Sequence variants of a minibinder against a Coriobacteriales peptidyl-tRNA hydrolase

The starting design is a 79-residue minibinder that lays its third strand alongside a strand of the target, peptidyl-tRNA hydrolase from Coriobacteriales. Its first two strands rest against a target helix, and its first helix meets the target on the other side of the strand pairing. All structures and binding effects described here come from computation, and none has been measured.

Target sequence: MASAALASRETSSADARGEVGGPIVRQYVVVDRSLGMSAGKLAAQVAHASVAALLAGTQRYVEQGDAGVAPIGLEWGGSLARTSIDADVLAAWVRQGEPKIVLAVDGERALASLVNRAESRGLMEGMDFFCIRDACRTELTPDASGSRWTCVGFAPMDMETIAPVTGQLPLYR

Starting binder sequence: MSEAVEEGLEALDRALDVAAARLGRERIRKITIVAIIERPDPFEEGVTQVVFFVRVDFVDGSKEFYVFLVVSRPGSRRR

This is the structural model for those sequences.
């Protein structure tokens, strides 16, 4: 047998139970409220943060179509995609309806403090959280770098992991 | 186990075989399906979505995570 790795596959006893009895998983985005972004700009920045957190490390693997390989049956298709998010956490989040929470801080120093707190808890920029900068093509004023730090997006995480980082912050109103 | 899940598992098995070759079969210690979620497709009536959540454990102790999504349309084979 040449493919020993595939022969050792297992199905975890982790079940499809919803939020009842399972970990609570949320995706947090923390926005600098002091920027006074319009509703449309805010929505776009939060969307950027959310997408960035989900796309990190993503690589699609598909049973090769150019080799004539097809999904089972004509009504089946599938794509295998890599994710940087722990599969158990991601599954719980999806089962719970992909809930997202938008929180607020006031000012760039507060965003920096949040990042420092995340890093002190072992979270890594580019994997667990993402600092989103706006190119300032419309309503925001750039800083010296030519852009503006607007928000930090987190990967979906269980509450035990994220609460020490964001738990004191108010909802964005 | 539903027929949609069984068919999805066969498709996943083939997709993982391709992925394992690219990753280096000798580097892989274990592949675990950590969850299977079967639900109505949010975009098409009468279609079932099956989502597989997968963890790959490597011999060096590192891990990678994968998602495999398939859709099933009941009864479309006959006409």
């Amino acid at each position: 047998m040449a493919s020993a790795a595939l022969a050792s596959r297992e199905t975890s006893s982790a079940d499809a139970r919803g939020e009842v009895g399972g970990p609570i998983v949320r995706q947090y985005v923390v926005v600098d409220r002091s920027l006074g972004m319009s509703a449309g700009k805010l929505a776009a920045q939060v969307a950027h943060a959310s997408v960035a957190a989900l796309l990190a490390g993503t690589q699609r693997y598909v049973e090769q179509g150019d080799a004539g390989v097809a999904p089972i049956g004509l009504e089946w298709g599938g794509s295998l995609a890599r994710t940087s998010i722990d599969a158990d956490v991601l599954a719980a989040w999806v089962r719970q309806g992909e809930p997202k929470i938008v929180l607020a801080v006031d000012g760039e120093r507060a965003l920096a403090s949040l990042v420092n707190r995340a890093e002190s808890r072992g979270l890594m920029e580019g994997m667990d959280f993402f600092c989103i900068r706006d190119a300032c093509r419309t309503e925001l004023t750039p800083d010296a770098s030519g852009s503006r730090w607007t928000c930090v997006g987190f990967a979906p995480m269980d509450m035990e992991t994220i609460a020490p980082v964001t738990g004191q912050l108010p909802l964005y109103r | 186990m539903s027929e949609a899940v069984e068919e999805g598992l066969e498709a996943l098995d083939r997709a993982l075989d391709v992925a394992a070759a690219r990753l280096g079969r000798e580097r892989i210690r274990k592949i675990t399906i950590v969850a299977i979620i079967e639900r109505p497709d949010p975009f098409e009536e009468g279609v079932t979505q099956v989502v597989f959540f997968v963890r790959v454990d490597f011999v060096d102790g590192s891990k990678e995570f994968y998602v495999f999504l398939v859709v099933s349309r009941p009864g479309s084979r006959r006409r």

Backbone hydrogen bonds join binder F65 and V67 to target T83 and A81. Binder V34, I37 and F53 cover the helical surface from target A87 to R95, while binder L16, Y66 and F68 gather around target L80. Salt bridges include those from binder R39 and R55 to target E98 and D88. Each mutant is compared with the working design, the best-scoring sequence up to that point.

S72Y scores about level with the starting design and is not kept. The serine, on the third strand, only grazes target W76, and the tyrosine finds no lasting partner. A salt bridge appears between binder K30 and target E10 without evident benefit.

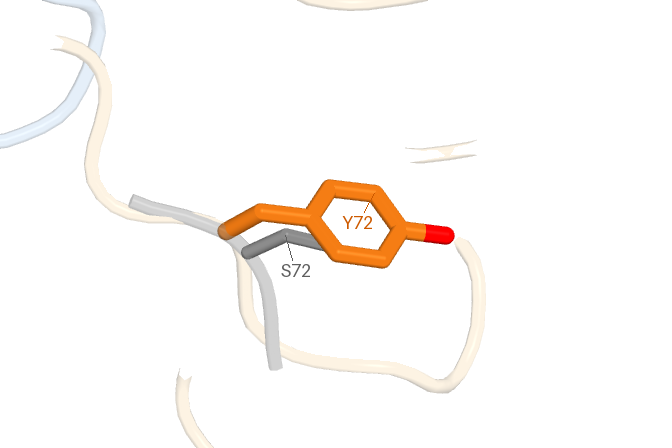
S72Y, with the old binder laid onto the new pose, the old side chain gray and the new one orange; target residues, blue in close-ups, are too distant to be drawn here. Dashes in these pictures mark polar contacts in a single prediction; the discussion ignores those that don't recur across predictions.

V70Y is superior by the score and becomes the working design. Both side chains lie against target G77 from the third strand, but with tyrosine the pose shifts, bringing binder A15 against target W76 and binder V18 against target I72 and W76. The gain may come from this new nonpolar contact between the binder helix and the target loop.

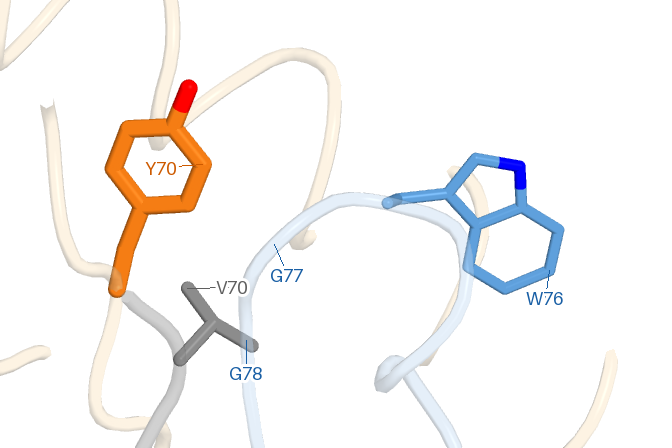
V70Y beside target W76, G77 and G78.

R39P/R55K/V71A scores far below the working design and is dropped. Beforehand, binder R39 and R55 pair with target E98 and D88, and the backbone of binder V71 bonds to that of target G77. The mutant cannot be placed reliably, so its contacts are unknown. Proline removes a charge and a backbone hydrogen-bond donor from the first strand, making it a plausible culprit, but its effect is not isolated.

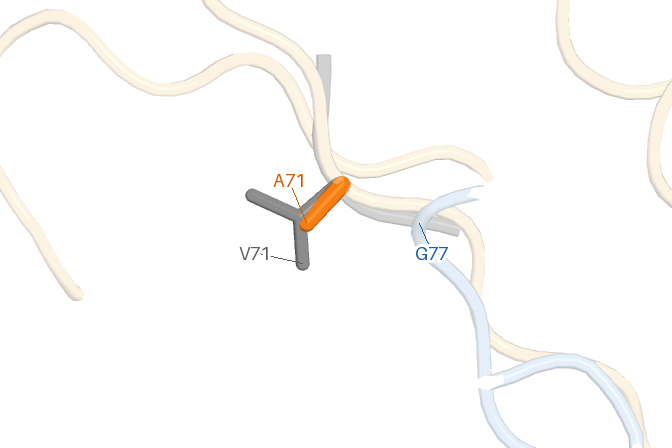
V71A near target G77, with the mutant laid onto the earlier design's pose.

For F65N the predicted effect is positive, and the substitution is carried forward. Asparagine preserves this third-strand position's backbone bond to target T83 and its contacts with target I85, D86 and A87, and adds a hydrogen bond to the A87 backbone. Backbone groups at the start of a helix often lack partners, which may explain why a small polar side chain suits the site better than a phenyl ring.

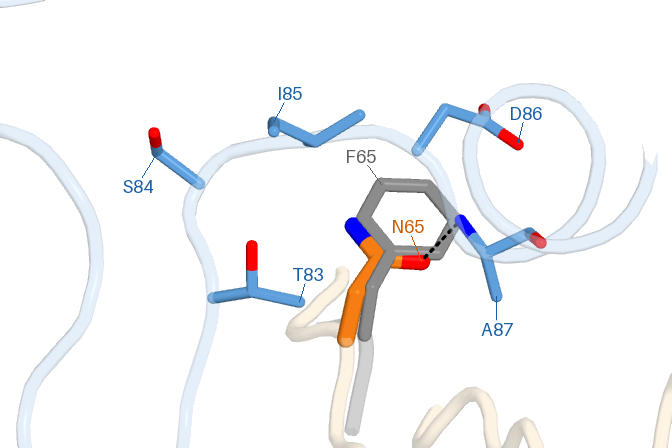
F65N with target T83, S84, I85, D86 and A87.

K30E leaves the score essentially unchanged and is not adopted on its own. The first-strand lysine has no persistent target contact, and glutamate merely brushes target S8. Neither this peripheral charge reversal nor the loss of contact between binder R22 and target Y61 seems to matter much.

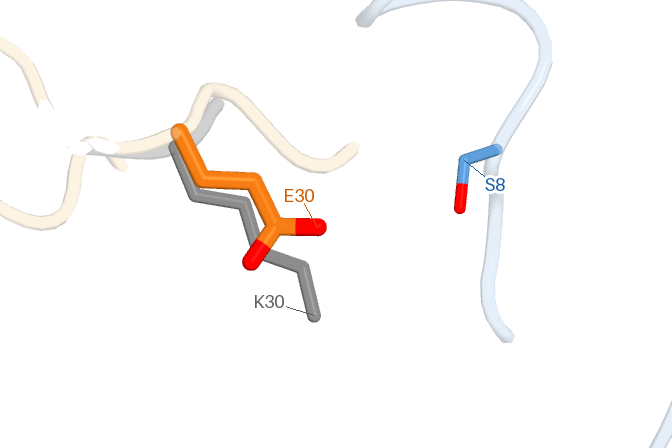
K30E near target S8.

L12M/F53W/N65T is less likely to bind, by the model, and is set aside. Binder position 12, in the helix, makes no lasting target contact in either form. On the second strand, F53 fits against target L90, A91 and V94, whereas tryptophan meets target L54 and L90. Threonine at binder position 65 retains the hydrogen bonds to target T83 and A87. The pose shifts, separating binder V34 from target D88 and binder I37 from target R95. The larger ring may unsettle the fit along the target helix, although the substitutions cannot be judged separately.

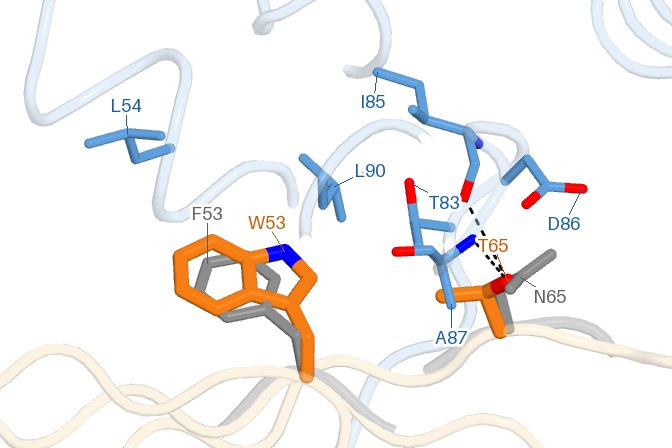
N65T and F53W with target L54, T83, I85, D86, A87 and L90, the old binder laid onto the new pose.

With R25V the predicted effect is neutral, so arginine stays. This loop position goes from no stable contact to a glancing one with target M1. A salt bridge between binder D13 and target R9 also appears, with no evident advantage.

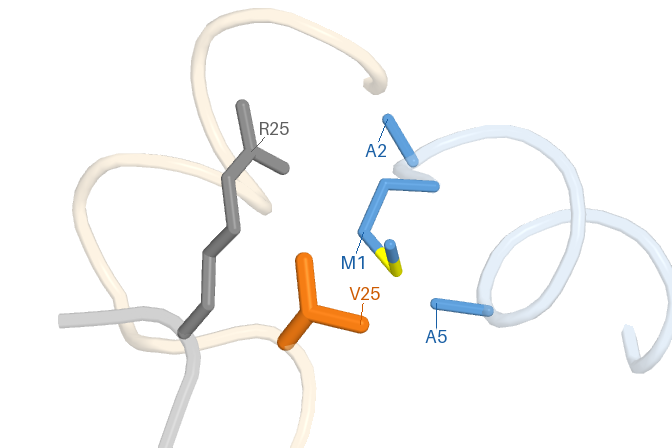
R25V near target M1, A2 and A5.

A19L/K30E/A35D scores above the working design and replaces it. In the binder helix, leucine keeps alanine's contact with target Y61 and also reaches target L80. On the first strand, A35 scarcely meets the target, but aspartate rests against target A91 and forms a salt bridge with target R95. That arginine also bonds to the backbone of binder I36, while the bridge from binder R55 to target D88 is lost. Binder E30 has no regular partner and is neutral alone, so the gain probably comes from the fuller nonpolar contact, the new charge pair or both.

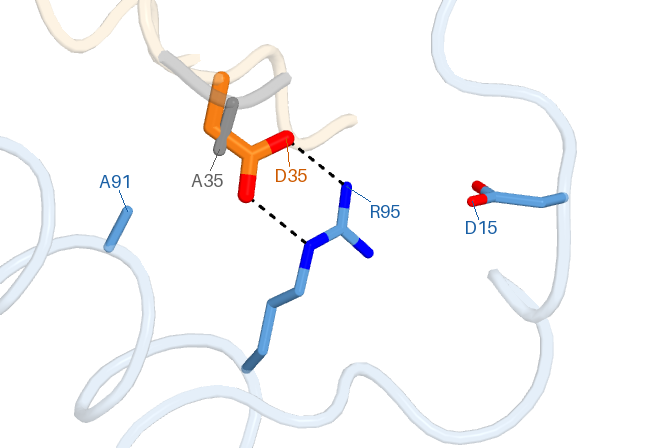
A35D with target D15, A91 and R95.

D35K/Y70M is greatly inferior by the score and is discarded. Lysine finds a salt bridge with target E19, but puts a positive charge beside target R95, where aspartate supplies a complementary one. The bond from binder I36 to that arginine disappears. Methionine touches target G78 in place of G77, and binder V71 loses its backbone bond to G77. Charge repulsion is a likely contributor, though the change on the third strand may share responsibility.

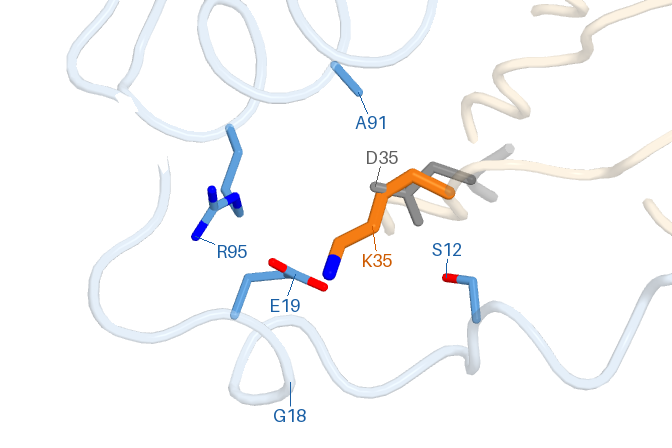
D35K with target S12, G18, E19, A91 and R95.

V67Y makes no appreciable difference to the score, and valine is retained. The backbone bond to target A81 persists, and the ring adds contacts with target A81, T83 and L90. There is evidently room for a larger residue here, but the contacts do not explain why filling it brings no gain.

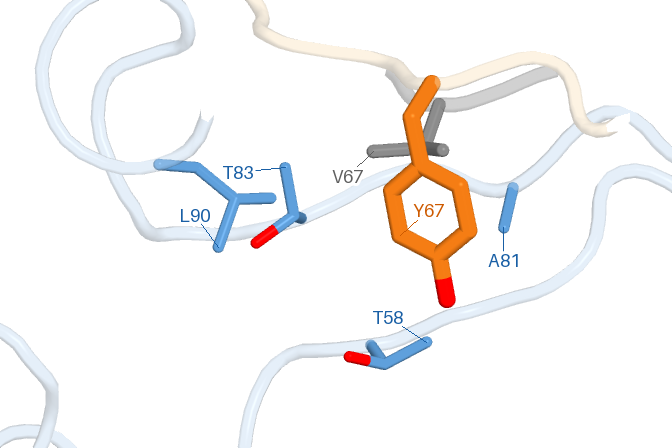
V67Y among target T58, A81, T83 and L90.

The predicted effect of A15V/V18M/F53L is strongly negative, and the working design stands. In the binder helix, valine at position 15 adds target I72 and L80 to the existing W76 contact, while methionine at position 18 trades target I72 for E63. Leucine at binder position 53 still touches target L90 and A91 but no longer reaches V94. Crowding at the target loop or poorer coverage of the target helix could each account for the drop.

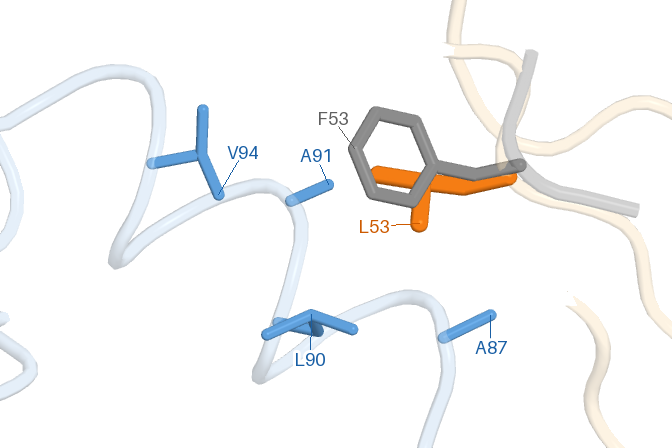
F53L facing target A87, L90, A91 and V94.

F68Q scores below the working design and is not kept. Like phenylalanine, glutamine lies along target G78, S79 and L80, and it adds a hydrogen bond to the G78 backbone. However, the backbone bonds from binder L69 and V71 to target S79 and G77 are lost, as is the contact of binder A11 with target W76. The aromatic ring probably helps seat this end of the third strand in a way that a flexible polar side chain cannot.

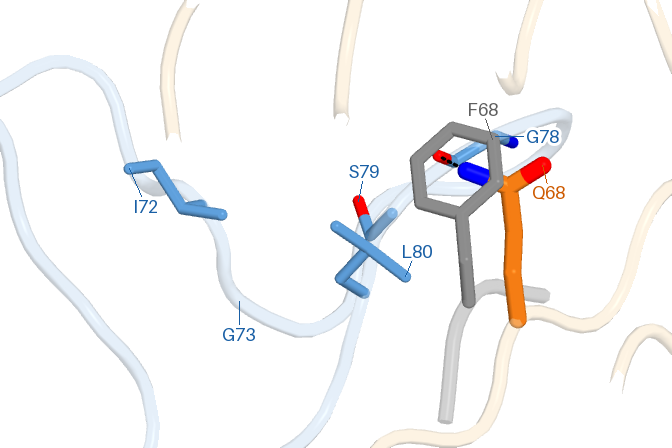
F68Q with target I72, G73, G78, S79 and L80.

N65D is about as likely to bind as the working design, by the model, and asparagine remains. Aspartate keeps the hydrogen bonds to the backbones of target T83 and A87, although it loses contact with target I85 and sits near the like charge of target D86. This suggests that shape and hydrogen bonding matter more here than neutrality.

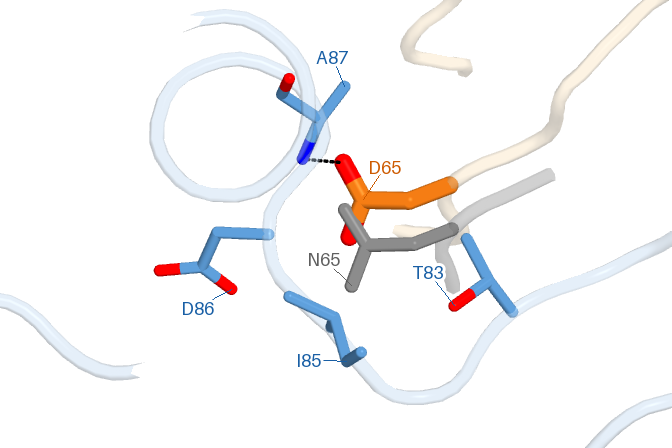
N65D beside target T83, I85, D86 and A87.

A11G has little effect on the score and is not carried forward. Removing the methyl group from this helix position leaves only a faint contact with target W76. Hydrogen bonds appear from binder R22 to the target V62 backbone and from binder Y66 to target Y61, so the alanine contact may be either minor or compensated.

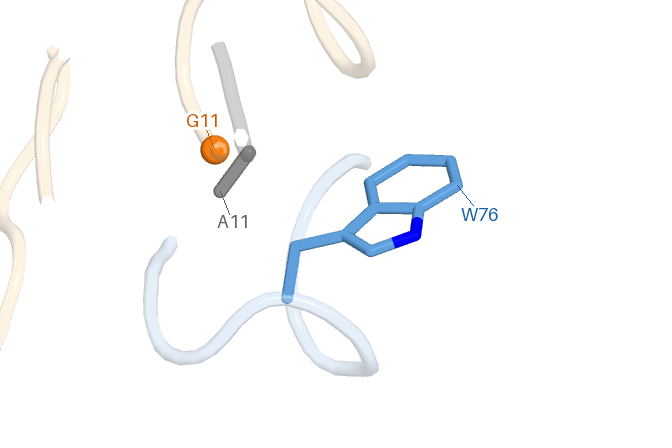
A11G near target W76.

Y70L scores on a par with the working design, which keeps its tyrosine. Leucine also lies against target G77, suggesting that an aromatic ring is not required. Binder V71 loses its backbone bond to that glycine, while binder E30 and I31 gain contacts around target A7 and S8. Losing the V71 bond therefore does not always lower the score.

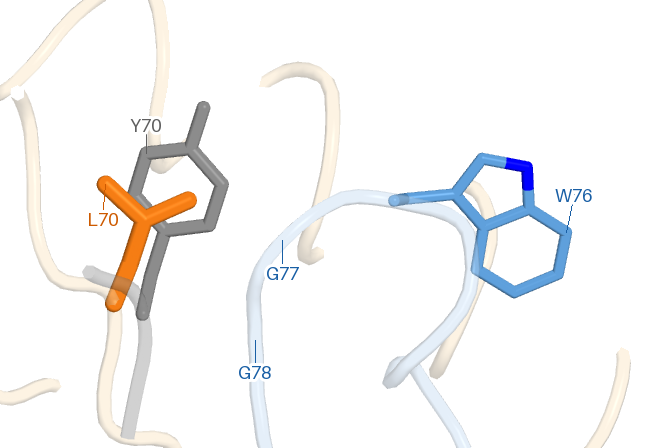
Y70L beside target W76, G77 and G78.

Y66L/L69S is more likely to bind, by the model, and both third-strand substitutions enter the working design. Leucine at position 66 keeps tyrosine's contacts with target L80 and R82 and exchanges target A81 for Y61. Serine at position 69 maintains the backbone bond to target S79. Binder E64 now touches and hydrogen-bonds to target Y61, and binder R22 bonds to the target V62 backbone. The smaller residue at 66 may allow a closer fit around target Y61, but neither substitution is tested alone.

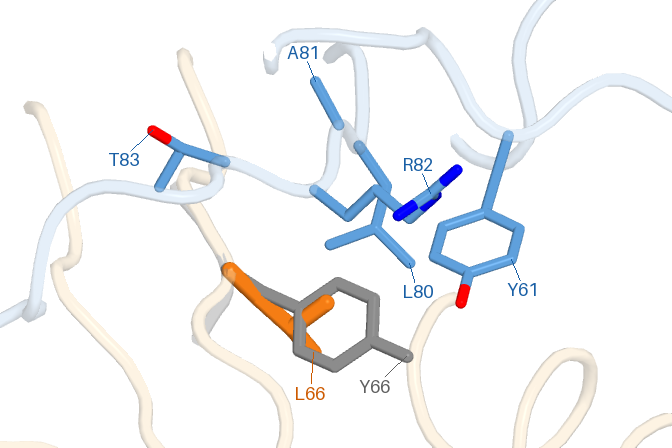
Y66L with target Y61, L80, A81, R82 and T83.

N65M is inferior by the score and is rejected. Methionine keeps the backbone pairing with target T83 but gives up the hydrogen bond to target A87 and the contact with target I85. The salt bridge from binder K63 to target D86 also goes. As with phenylalanine, the likely shortcoming is a nonpolar side chain facing backbone that needs a polar partner.

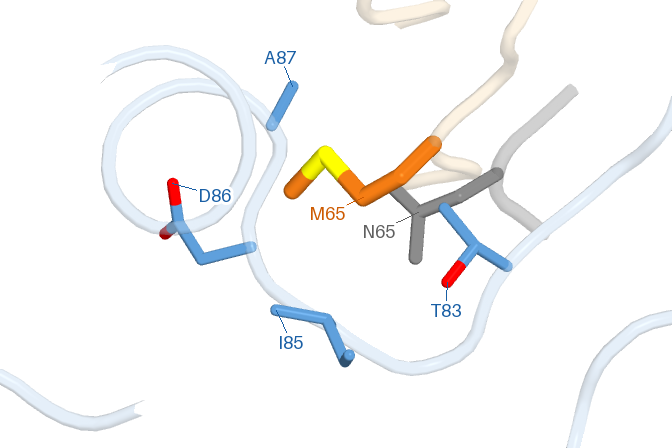
N65M beside target T83, I85, D86 and A87.

The best design overall carries A19L/K30E/A35D/F65N/Y66L/L69S/V70Y. It scores far above the starting design, and its interface is predicted with confidence.

Final binder sequence: MSEAVEEGLEALDRALDVLAARLGRERIREITIVDIIERPDPFEEGVTQVVFFVRVDFVDGSKENLVFSYVSRPGSRRR

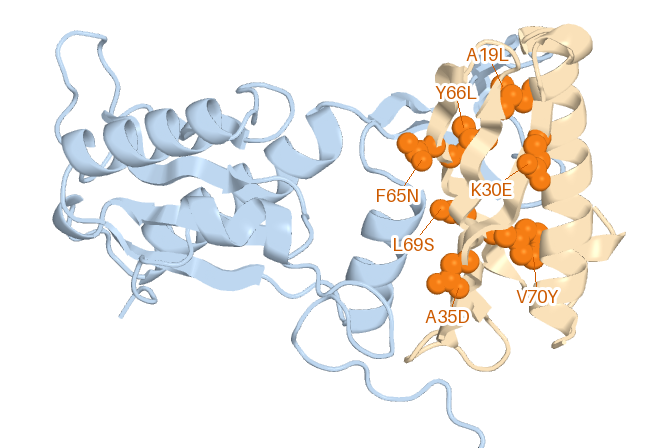
The final complex, with the target pale blue, the binder pale orange and the side chains that differ from the start as orange spheres.

The predictions favor a binder whose strand pairs, through the backbones of positions 65, 67, 69 and 71, with target T83, A81, S79 and G77. Binder position 65 is best served by asparagine or aspartate, which can bond to the target A87 backbone. Position 68 prefers phenylalanine to glutamine, 67 accepts valine or tyrosine, and 70 does well with tyrosine or leucine. On one side of the strand, the favored design sets binder A15 and V18 against target W76, and leucines at 19 and 66 against target Y61 and L80. On the other, hydrophobic binder residues V34, I37 and F53 cover the target helix, with binder D35 and R39 complementing target R95 and E98.

The predictions argue against bulky nonpolar residues at binder position 65 and against trading the ring at 68 for a polar amide. Less certainly, since the evidence comes from combined substitutions, they disfavor a positive charge beside target R95, proline in the binder's first strand, replacement of binder F53 by tryptophan or leucine, and larger residues at binder positions 15 and 18. The substitutions tried at peripheral binder positions 25, 30 and 72 offer no predicted gain on their own.